# Minibinder design against a bacterial nucleoside 2-deoxyribosyltransferase

A tryptophan, set beside an arginine in a loop, is the landmark of the site studied here on a bacterial nucleoside 2-deoxyribosyltransferase. The rest of the site is mostly helical and rich in leucine, isoleucine and valine, with several lysines around it. The binder was a 69-residue minibinder.

Target sequence: MKTIYKSPEEISKRDKNKPSIFLAGSIEMNKAIDWQSNCEEKLSDQYTIFNPRRKSWDSSWEQKIENPDFKAQVLWELNALEESDIIIMYFAEDTKSPISLLEFGLYAKSKKMKVVVDKAFWRKGNIDIVCEKYGIEQFDNLDILINSLIKRNQIKENQEVL

Starting binder sequence: QLNFGDLTPEEKEDMKDQAPEEQQVWAALKDLAEMGMKDLAILYFEALKKAGQEFTPFQMEIIEEIKSQ

Predicted complex (target, then binder):
Amino acid sequence: MKTIYKSPEEISKRDKNKPSIFLAGSIEMNKAIDWQSNCEEKLSDQYTIFNPRRKSWDSSWEQKIENPDFKAQVLWELNALEESDIIIMYFAEDTKSPISLLEFGLYAKSKKMKVVVDKAFWRKGNIDIVCEKYGIEQFDNLDILINSLIKRNQIKENQEVL
Amino acid sequence: QLNFGDLTPEEKEDMKDQAPEEQQVWAALKDLAEMGMKDLAILYFEALKKAGQEFTPFQMEIIEEIKSQ
């Protein structure tokens, strides 16, 4: 069963018995491995992943309303955000991340967002205030957040050995 | 109290009674426009308005000004 969906793949075909995670957040330019790929690797056997980072993004696309590929990307992201059970929101200090900031505001009251914000992120103060107001769970780093989502059945593993 | 140093005093006064998450949405739309991504800002604005997100009359005027640029 397919467990990773990237724009514009149809998310309605997912196994709805698995919980879903949308990978919202900054696009890091200075990392050899992007944070979304790391989340896919660690979480996709337990979760369906909605990853907005397009493999096929064409830099020649005009970012204009009349461009159907551009509009389809935006609509895919909004639909996947709404359909997800969990939103991971990562704000990297090397980015401005205006789309992620918009998505953070939209889903601040949803009860499904989990946040990591790097210490030097330019809007960190606002993120912290909104998270405190609505009880949004913050983590010191992505590894801690990811580990909190990994559900290990230690009893099941031991039973299979016995 | 949220910090939106790059918004005008008029924008801050206009949105002061909006919930903090609504203020963050508006600030993010303005960030997109000021970073040169005006069509993206307009696309998000229209999609959100169609989905029932509320914007003040002043915010709608600013979007119309951005469209005219």

All structures and outcomes here are computational predictions, so each effect on binding was computed rather than measured in an experiment.

In the starting model, the binder's second helix lay along target L101, L102, G105 and L106. Near one end of that helix, binder D31 touched the tryptophan, W122, and formed a salt bridge with its neighbor R123. Near the other, binder E21 met target K109 and Y134. The binder's third helix covered target F70, V74 and L78, and its N-terminal loop reached target R123 and N126. Each trial made one or more swaps in the binder and was compared with the working design, meaning the best design up to that point.

Trial 1. N3D, V25I and L43F were together favored by the calculation. In the N-terminal loop, D3 kept the backbone hydrogen bond to target N126 but lost the one to R123. In the second helix, I25 still covered target G105 and L106, and its extra carbon reached L102. In the third helix, F43 stayed on target V74 while trading F70 and K71 for I65 and L75. Larger nonpolar side chains plausibly suited these greasy surfaces, although a few contacts were lost elsewhere and no single swap could be credited. All three entered the working design.

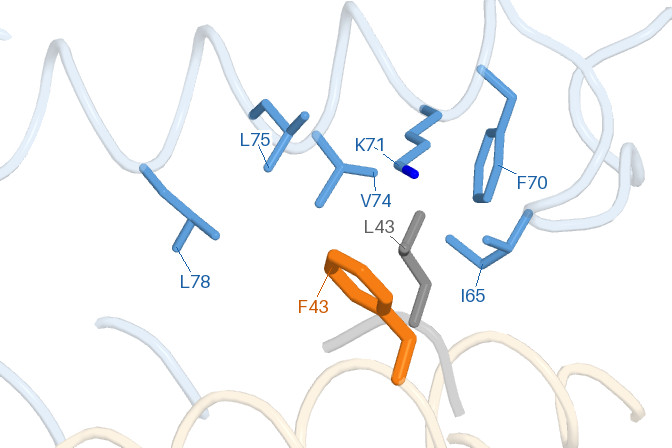
L43F is shown near target I65, F70, K71, V74, L75 and L78, with the old side chain gray, the new one orange and target residues blue. Here and below, any dashes link polar atoms that lie close in one sampled model; the discussion ignores those that don't recur across predictions.

Trial 2. L29Y was strongly disfavored. Tyrosine rested against target L102, as the second-helix leucine had, and found no further partner. Elsewhere, binder Q24 gained a hydrogen bond to target N126, but the salt bridge between binder D6 and target R123 disappeared. A rigid ring with a polar tip may have fitted less well here and shifted the binder. L29 was retained.

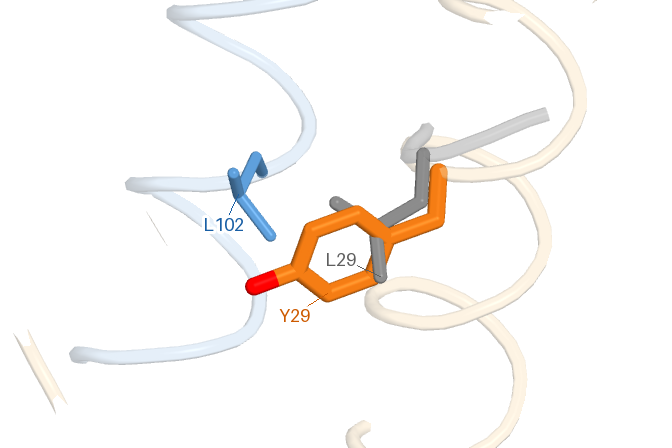
L29Y is shown beside target L102.

Trial 3. The calculation came out strongly against A19K, E21K and L32F, and the variant had no reliable placement on the target. Binder A19, in a loop, had only grazed target Y134, while L32 had sat on P98 and I99. E21 had paired with target K109 and hydrogen-bonded to Y134. Reversing its charge and adding another lysine nearby may have repelled K109, though the bulkier F32 could also have contributed. None of the swaps was kept.

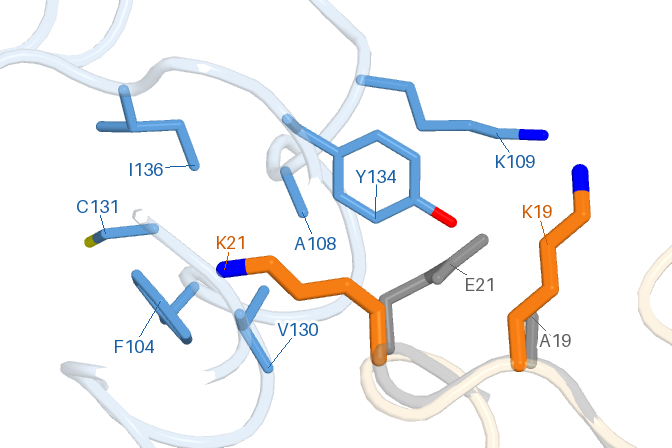
E21K and A19K are laid onto the earlier design's pose, near target F104, A108, K109, V130 and Y134.

Trial 4. L48N alone was heavily disfavored. The leucine, in the binder's third helix, had leaned on target L106, and with asparagine no dependable complex was predicted. A shorter, polar side chain offers little to a leucine and supports a helix less well, so either the contact or the binder's own fold may have suffered. The working design kept L48.

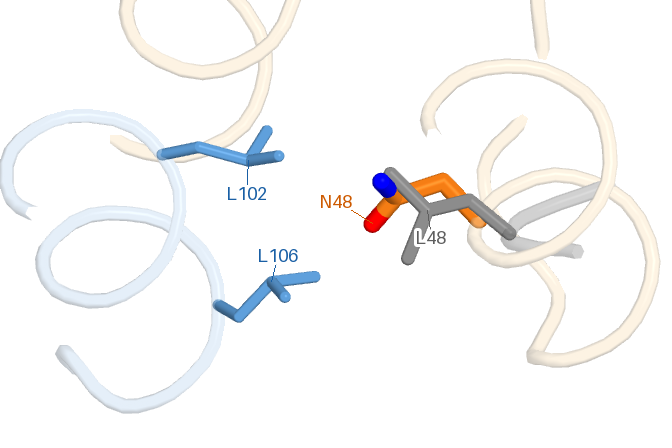
L48N is overlaid on the earlier design's pose beside target L102 and L106.

Trial 5. F4Y, P20A and L32K were disfavored by a wide margin, and the binder's position became uncertain. Its F4 had lain against target R123 and N126, P20 against K133, and L32 against P98 and I99. A charged lysine facing that last, nonpolar pair was a plausible cause, but the added hydroxyl at position 4 and the loss of proline were not tested separately. The set was dropped.

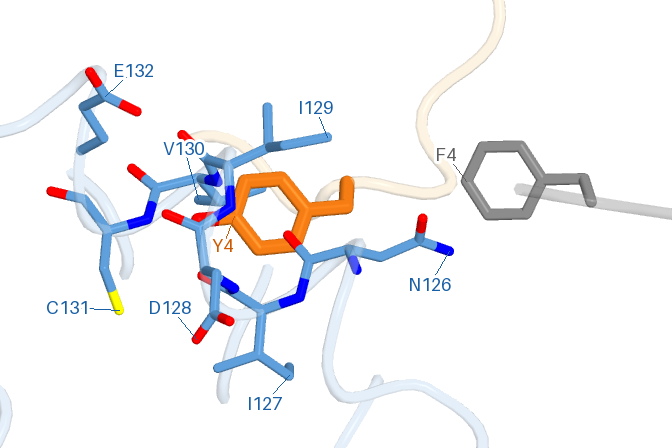
F4Y is placed on the earlier design's pose near the target stretch from N126 to E132.

Trial 6. The calculation strongly disfavored Q1F, Q24F and I25Q. Position 1 only brushed target I129, before and after. F24 extended the glutamine's contact with target L101 to F104, N126, I127 and V130. Q25 made a hydrogen bond to the backbone of target L102 but gave up L106, and binder E21 slipped off target G105 and A108. The ring may have displaced the helix, or glutamine may have been too polar for position 25. The new contacts did not compensate, and the working design stood.

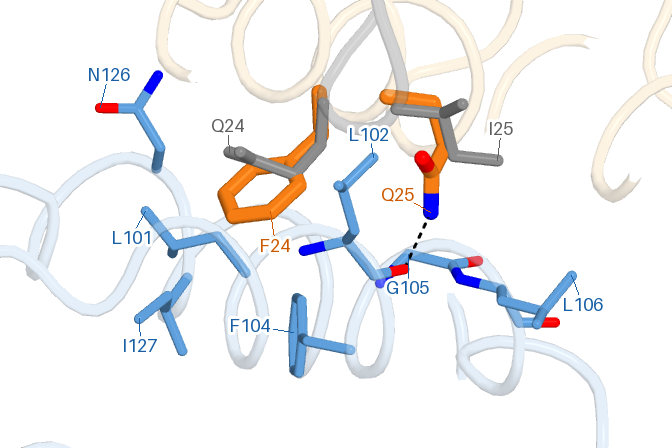
Q24F and I25Q are shown with target L101, L102, F104, G105, L106, N126 and I127.

Trial 7. P20Y, E21K and D39Q were sharply disfavored as a group, leaving no trustworthy model of the complex. D39Q removed a negative charge that had been close to target E66, which in principle should have helped. However, a large ring replaced the proline on target K133, and lysine again replaced the partner of K109. The resemblance to trial 3 cast suspicion on E21K without isolating it. All three swaps were discarded.

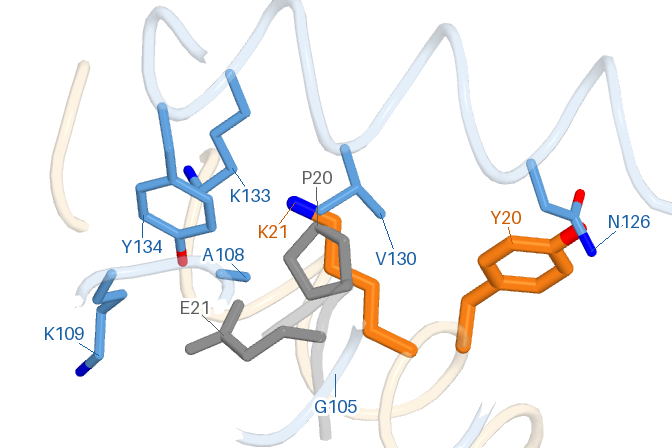
E21K and P20Y are laid onto the earlier design's pose, near target G105, A108, K109, K133 and Y134.

Trial 8. A28V was strongly disfavored by the calculation. Alanine had fitted against target L101 and L102 from the middle of the second helix, and valine touched both and added P98. Meanwhile, binder M35 lost that same proline, Y44 lost target L78, and F4 lost target N126. The space probably suited only a small side chain, with branched valine prying the surfaces apart. Alanine stayed.

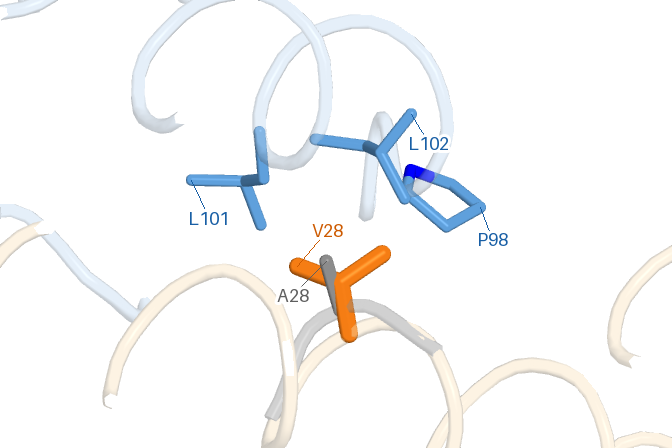
A28V is shown against target P98, L101 and L102.

Trial 9. A47I was favored by the calculation. Alanine at this third-helix position had made no consistent contact with the target, whereas isoleucine reached L78 with no contacts lost elsewhere. The longer side chain probably filled open space and buried more nonpolar surface. Because it was the only swap, the predicted gain could be assigned to it, and I47 joined the working design.

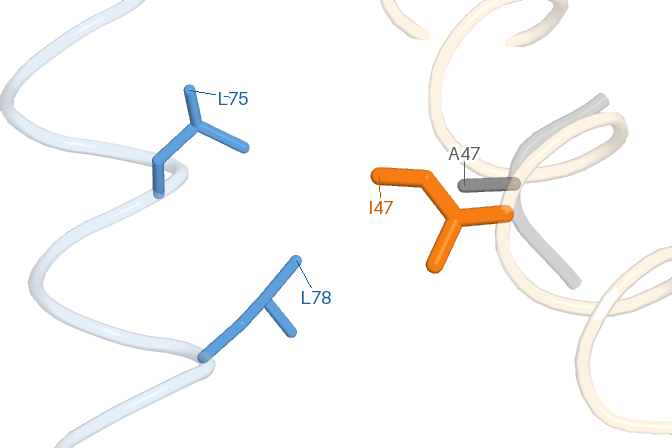
A47I is shown near target L75 and L78.

Trial 10. L48P was heavily disfavored, and no convincing binding arrangement emerged. Proline lacks both the reach that brought leucine to target L106 and the backbone NH needed within a helix. Together with trial 4, this suggested that position 48 needed a sizeable nonpolar residue compatible with a helix. L48 remained.

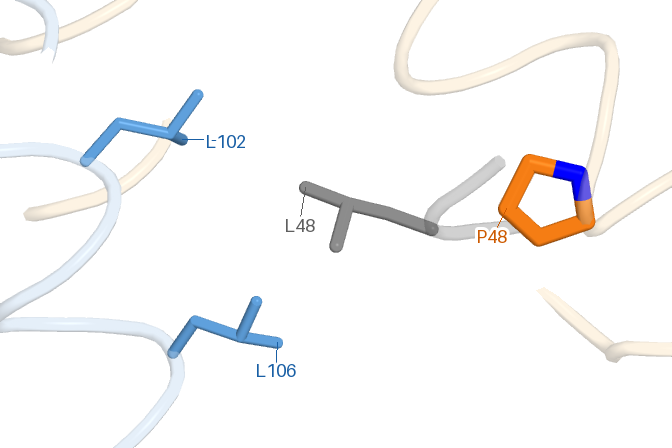
L48P is overlaid on the earlier design's pose beside target L102 and L106.

Trial 11. The calculation went firmly against L29R, disfavoring it by a large margin. Where leucine had met target L102, arginine brought a long, charged side chain, and the binder could no longer be placed reliably. Both this and the earlier tyrosine were larger and more polar than leucine, which pointed to a snug hydrophobic position. The swap was not adopted.

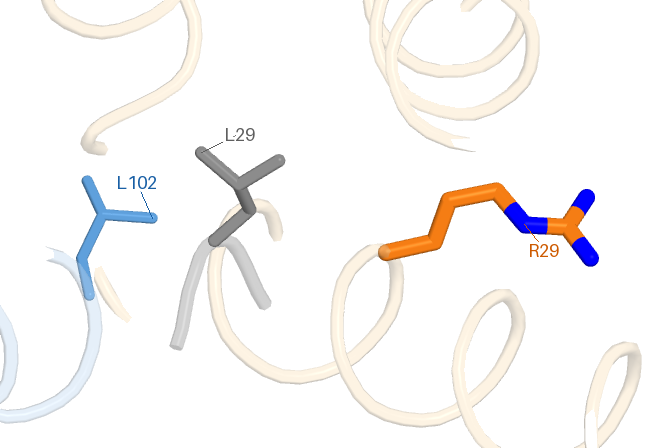
L29R is placed on the earlier design's pose next to target L102.

Trial 12. D31E, M35F and F43W were strongly disfavored. E31 kept the contact with target W122 and the salt bridge with R123, F35 stayed on K96 and P98, and W43 had the same partners as F43: target I65, K71, V74 and L75. The only loss was between binder I25 and target L102. All three side chains had grown without finding new partners, but the contacts did not explain so large a drop. The working design was unchanged.

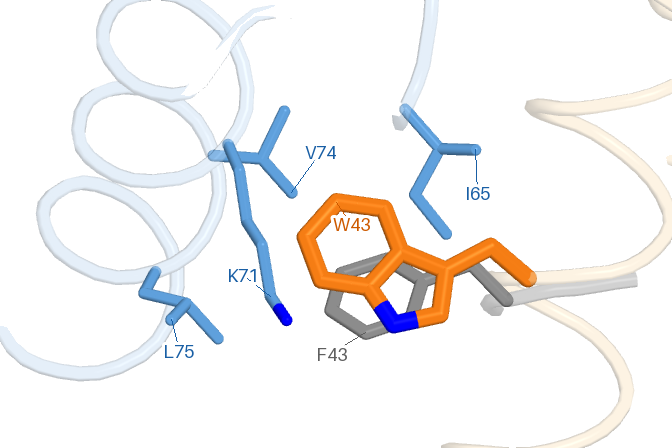
F43W is shown with target I65, K71, V74 and L75.

Trial 13. E21I, Q24I and I25Y, all in the second helix, were disfavored by a wide margin. I21 picked up target V130 but could make neither the salt bridge with K109 nor the hydrogen bond to Y134. I24 added target F104 and N126 to L101. Y25 lost target G105 and only grazed L102, and binder D3 lost its backbone hydrogen bond to target N126. The extra nonpolar contacts apparently did not make up for the lost polar bonds and the poorly seated tyrosine. None was carried forward.

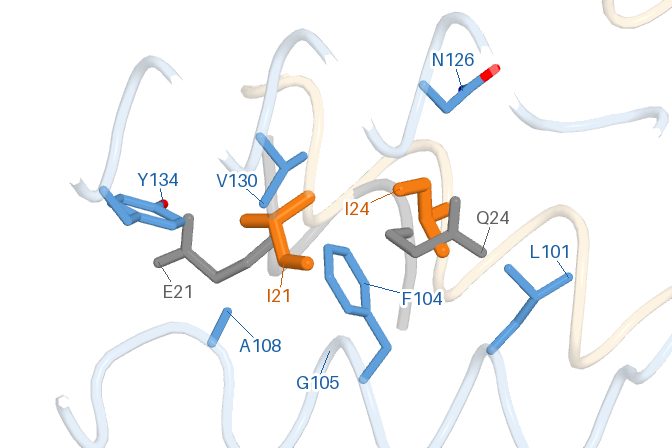
E21I and Q24I are shown with target L101, F104, G105, A108, N126, V130 and Y134.

Trial 14. The calculation strongly disfavored F4E, F43E and K50E. E4 made only glancing contact with target R123, where phenylalanine had covered both R123 and N126. E43 retained target K71 but left I65, V74 and L75. Position 50 had no lasting target contact in either form. Although two of the new acids lay near positive residues, the loss of both rings' packing probably mattered more. The swaps were set aside.

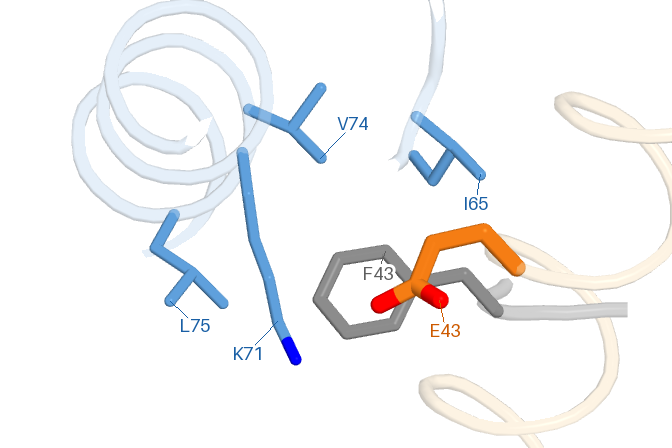
F43E is shown near target I65, K71, V74 and L75.

Trial 15. A28S, L40T and F43L were favored as a set. S28 kept alanine's contacts with target L101 and L102 and added a hydrogen bond to the L102 backbone. Unlike valine, serine is unbranched and was presumably small enough to fit. T40 held target F70 but released I99, and the restored L43 returned to F70, K71 and V74. Binder I47 moved from target L78 to L75, and L48 gained target L102. The hydrogen bond and the repacked third helix could each have helped, and all three swaps entered the working design.

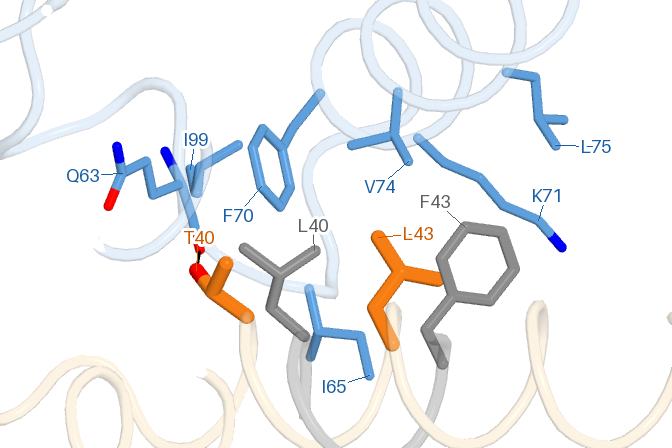
F43L and L40T are shown with target Q63, I65, F70, K71, V74, L75 and I99.

Trial 16. I25P, L43E and Y44V were strongly disfavored, and the binder was modelled in a different orientation. P25 left target G105 and L106 and scarcely reached L102. E43 moved from target F70, K71 and V74 to W122, while V44 lay on P98, L101 and L102 instead of tyrosine's V74, I99 and L102. A proline in the second helix, plus the loss of two large nonpolar side chains from the third, probably undid the original fit. The variant was rejected.

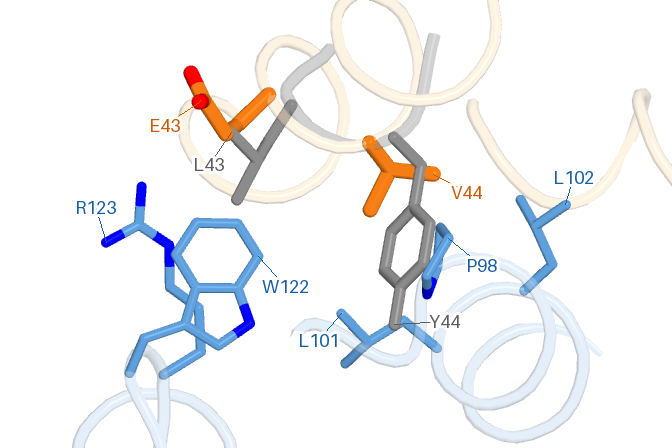
Y44V and L43E are shown with the old binder laid onto the new pose, near target P98, L101, L102, W122 and R123.

The best design overall came from trial 15 and differed from the start by N3D, V25I, A28S, L40T and A47I. The calculation favored it over the starting binder by a large margin and modelled its interface with confidence.

Final binder sequence: QLDFGDLTPEEKEDMKDQAPEEQQIWASLKDLAEMGMKDTAILYFEILKKAGQEFTPFQMEIIEEIKSQ

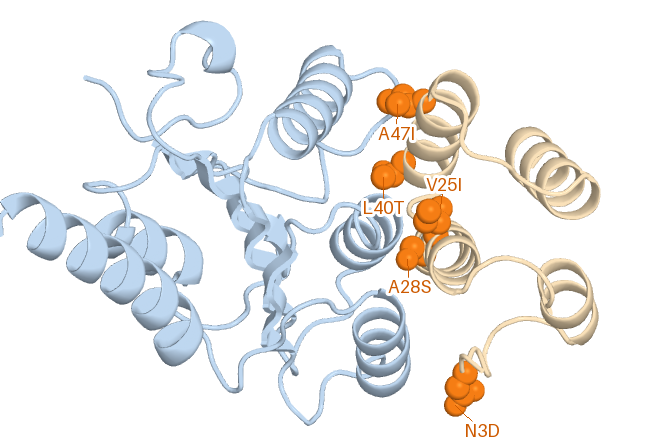
The whole final complex is shown with the target pale blue, the binder pale orange and the side chains that differ from the start as orange spheres.

For this target, the predictions favored a nonpolar center built around its L102 and L106. Leucine was preferred at binder positions 29 and 48, and position 28 needed a small residue, with serine able to bond to the target backbone. An aliphatic residue at 25 and leucine at 32 completed that surface. Over target F70, V74, L75 and L78, the favored designs carried leucine or phenylalanine at 43 and tyrosine at 44, and isoleucine improved on alanine at 47. Around the edge, they retained binder E21 against target K109 and Y134, acids at 6 and 31 against target R123, and F4 on target N126.

The clearest things to avoid, from single swaps, were valine at 28, large polar residues at 29, and asparagine or proline at 48. Combined swaps also argued, less directly, against losing the acid at 21, placing glutamine, tyrosine or proline at 25, and putting charge at 32 or 43. Added bulk was predicted to help most clearly where a position had not yet reached the target.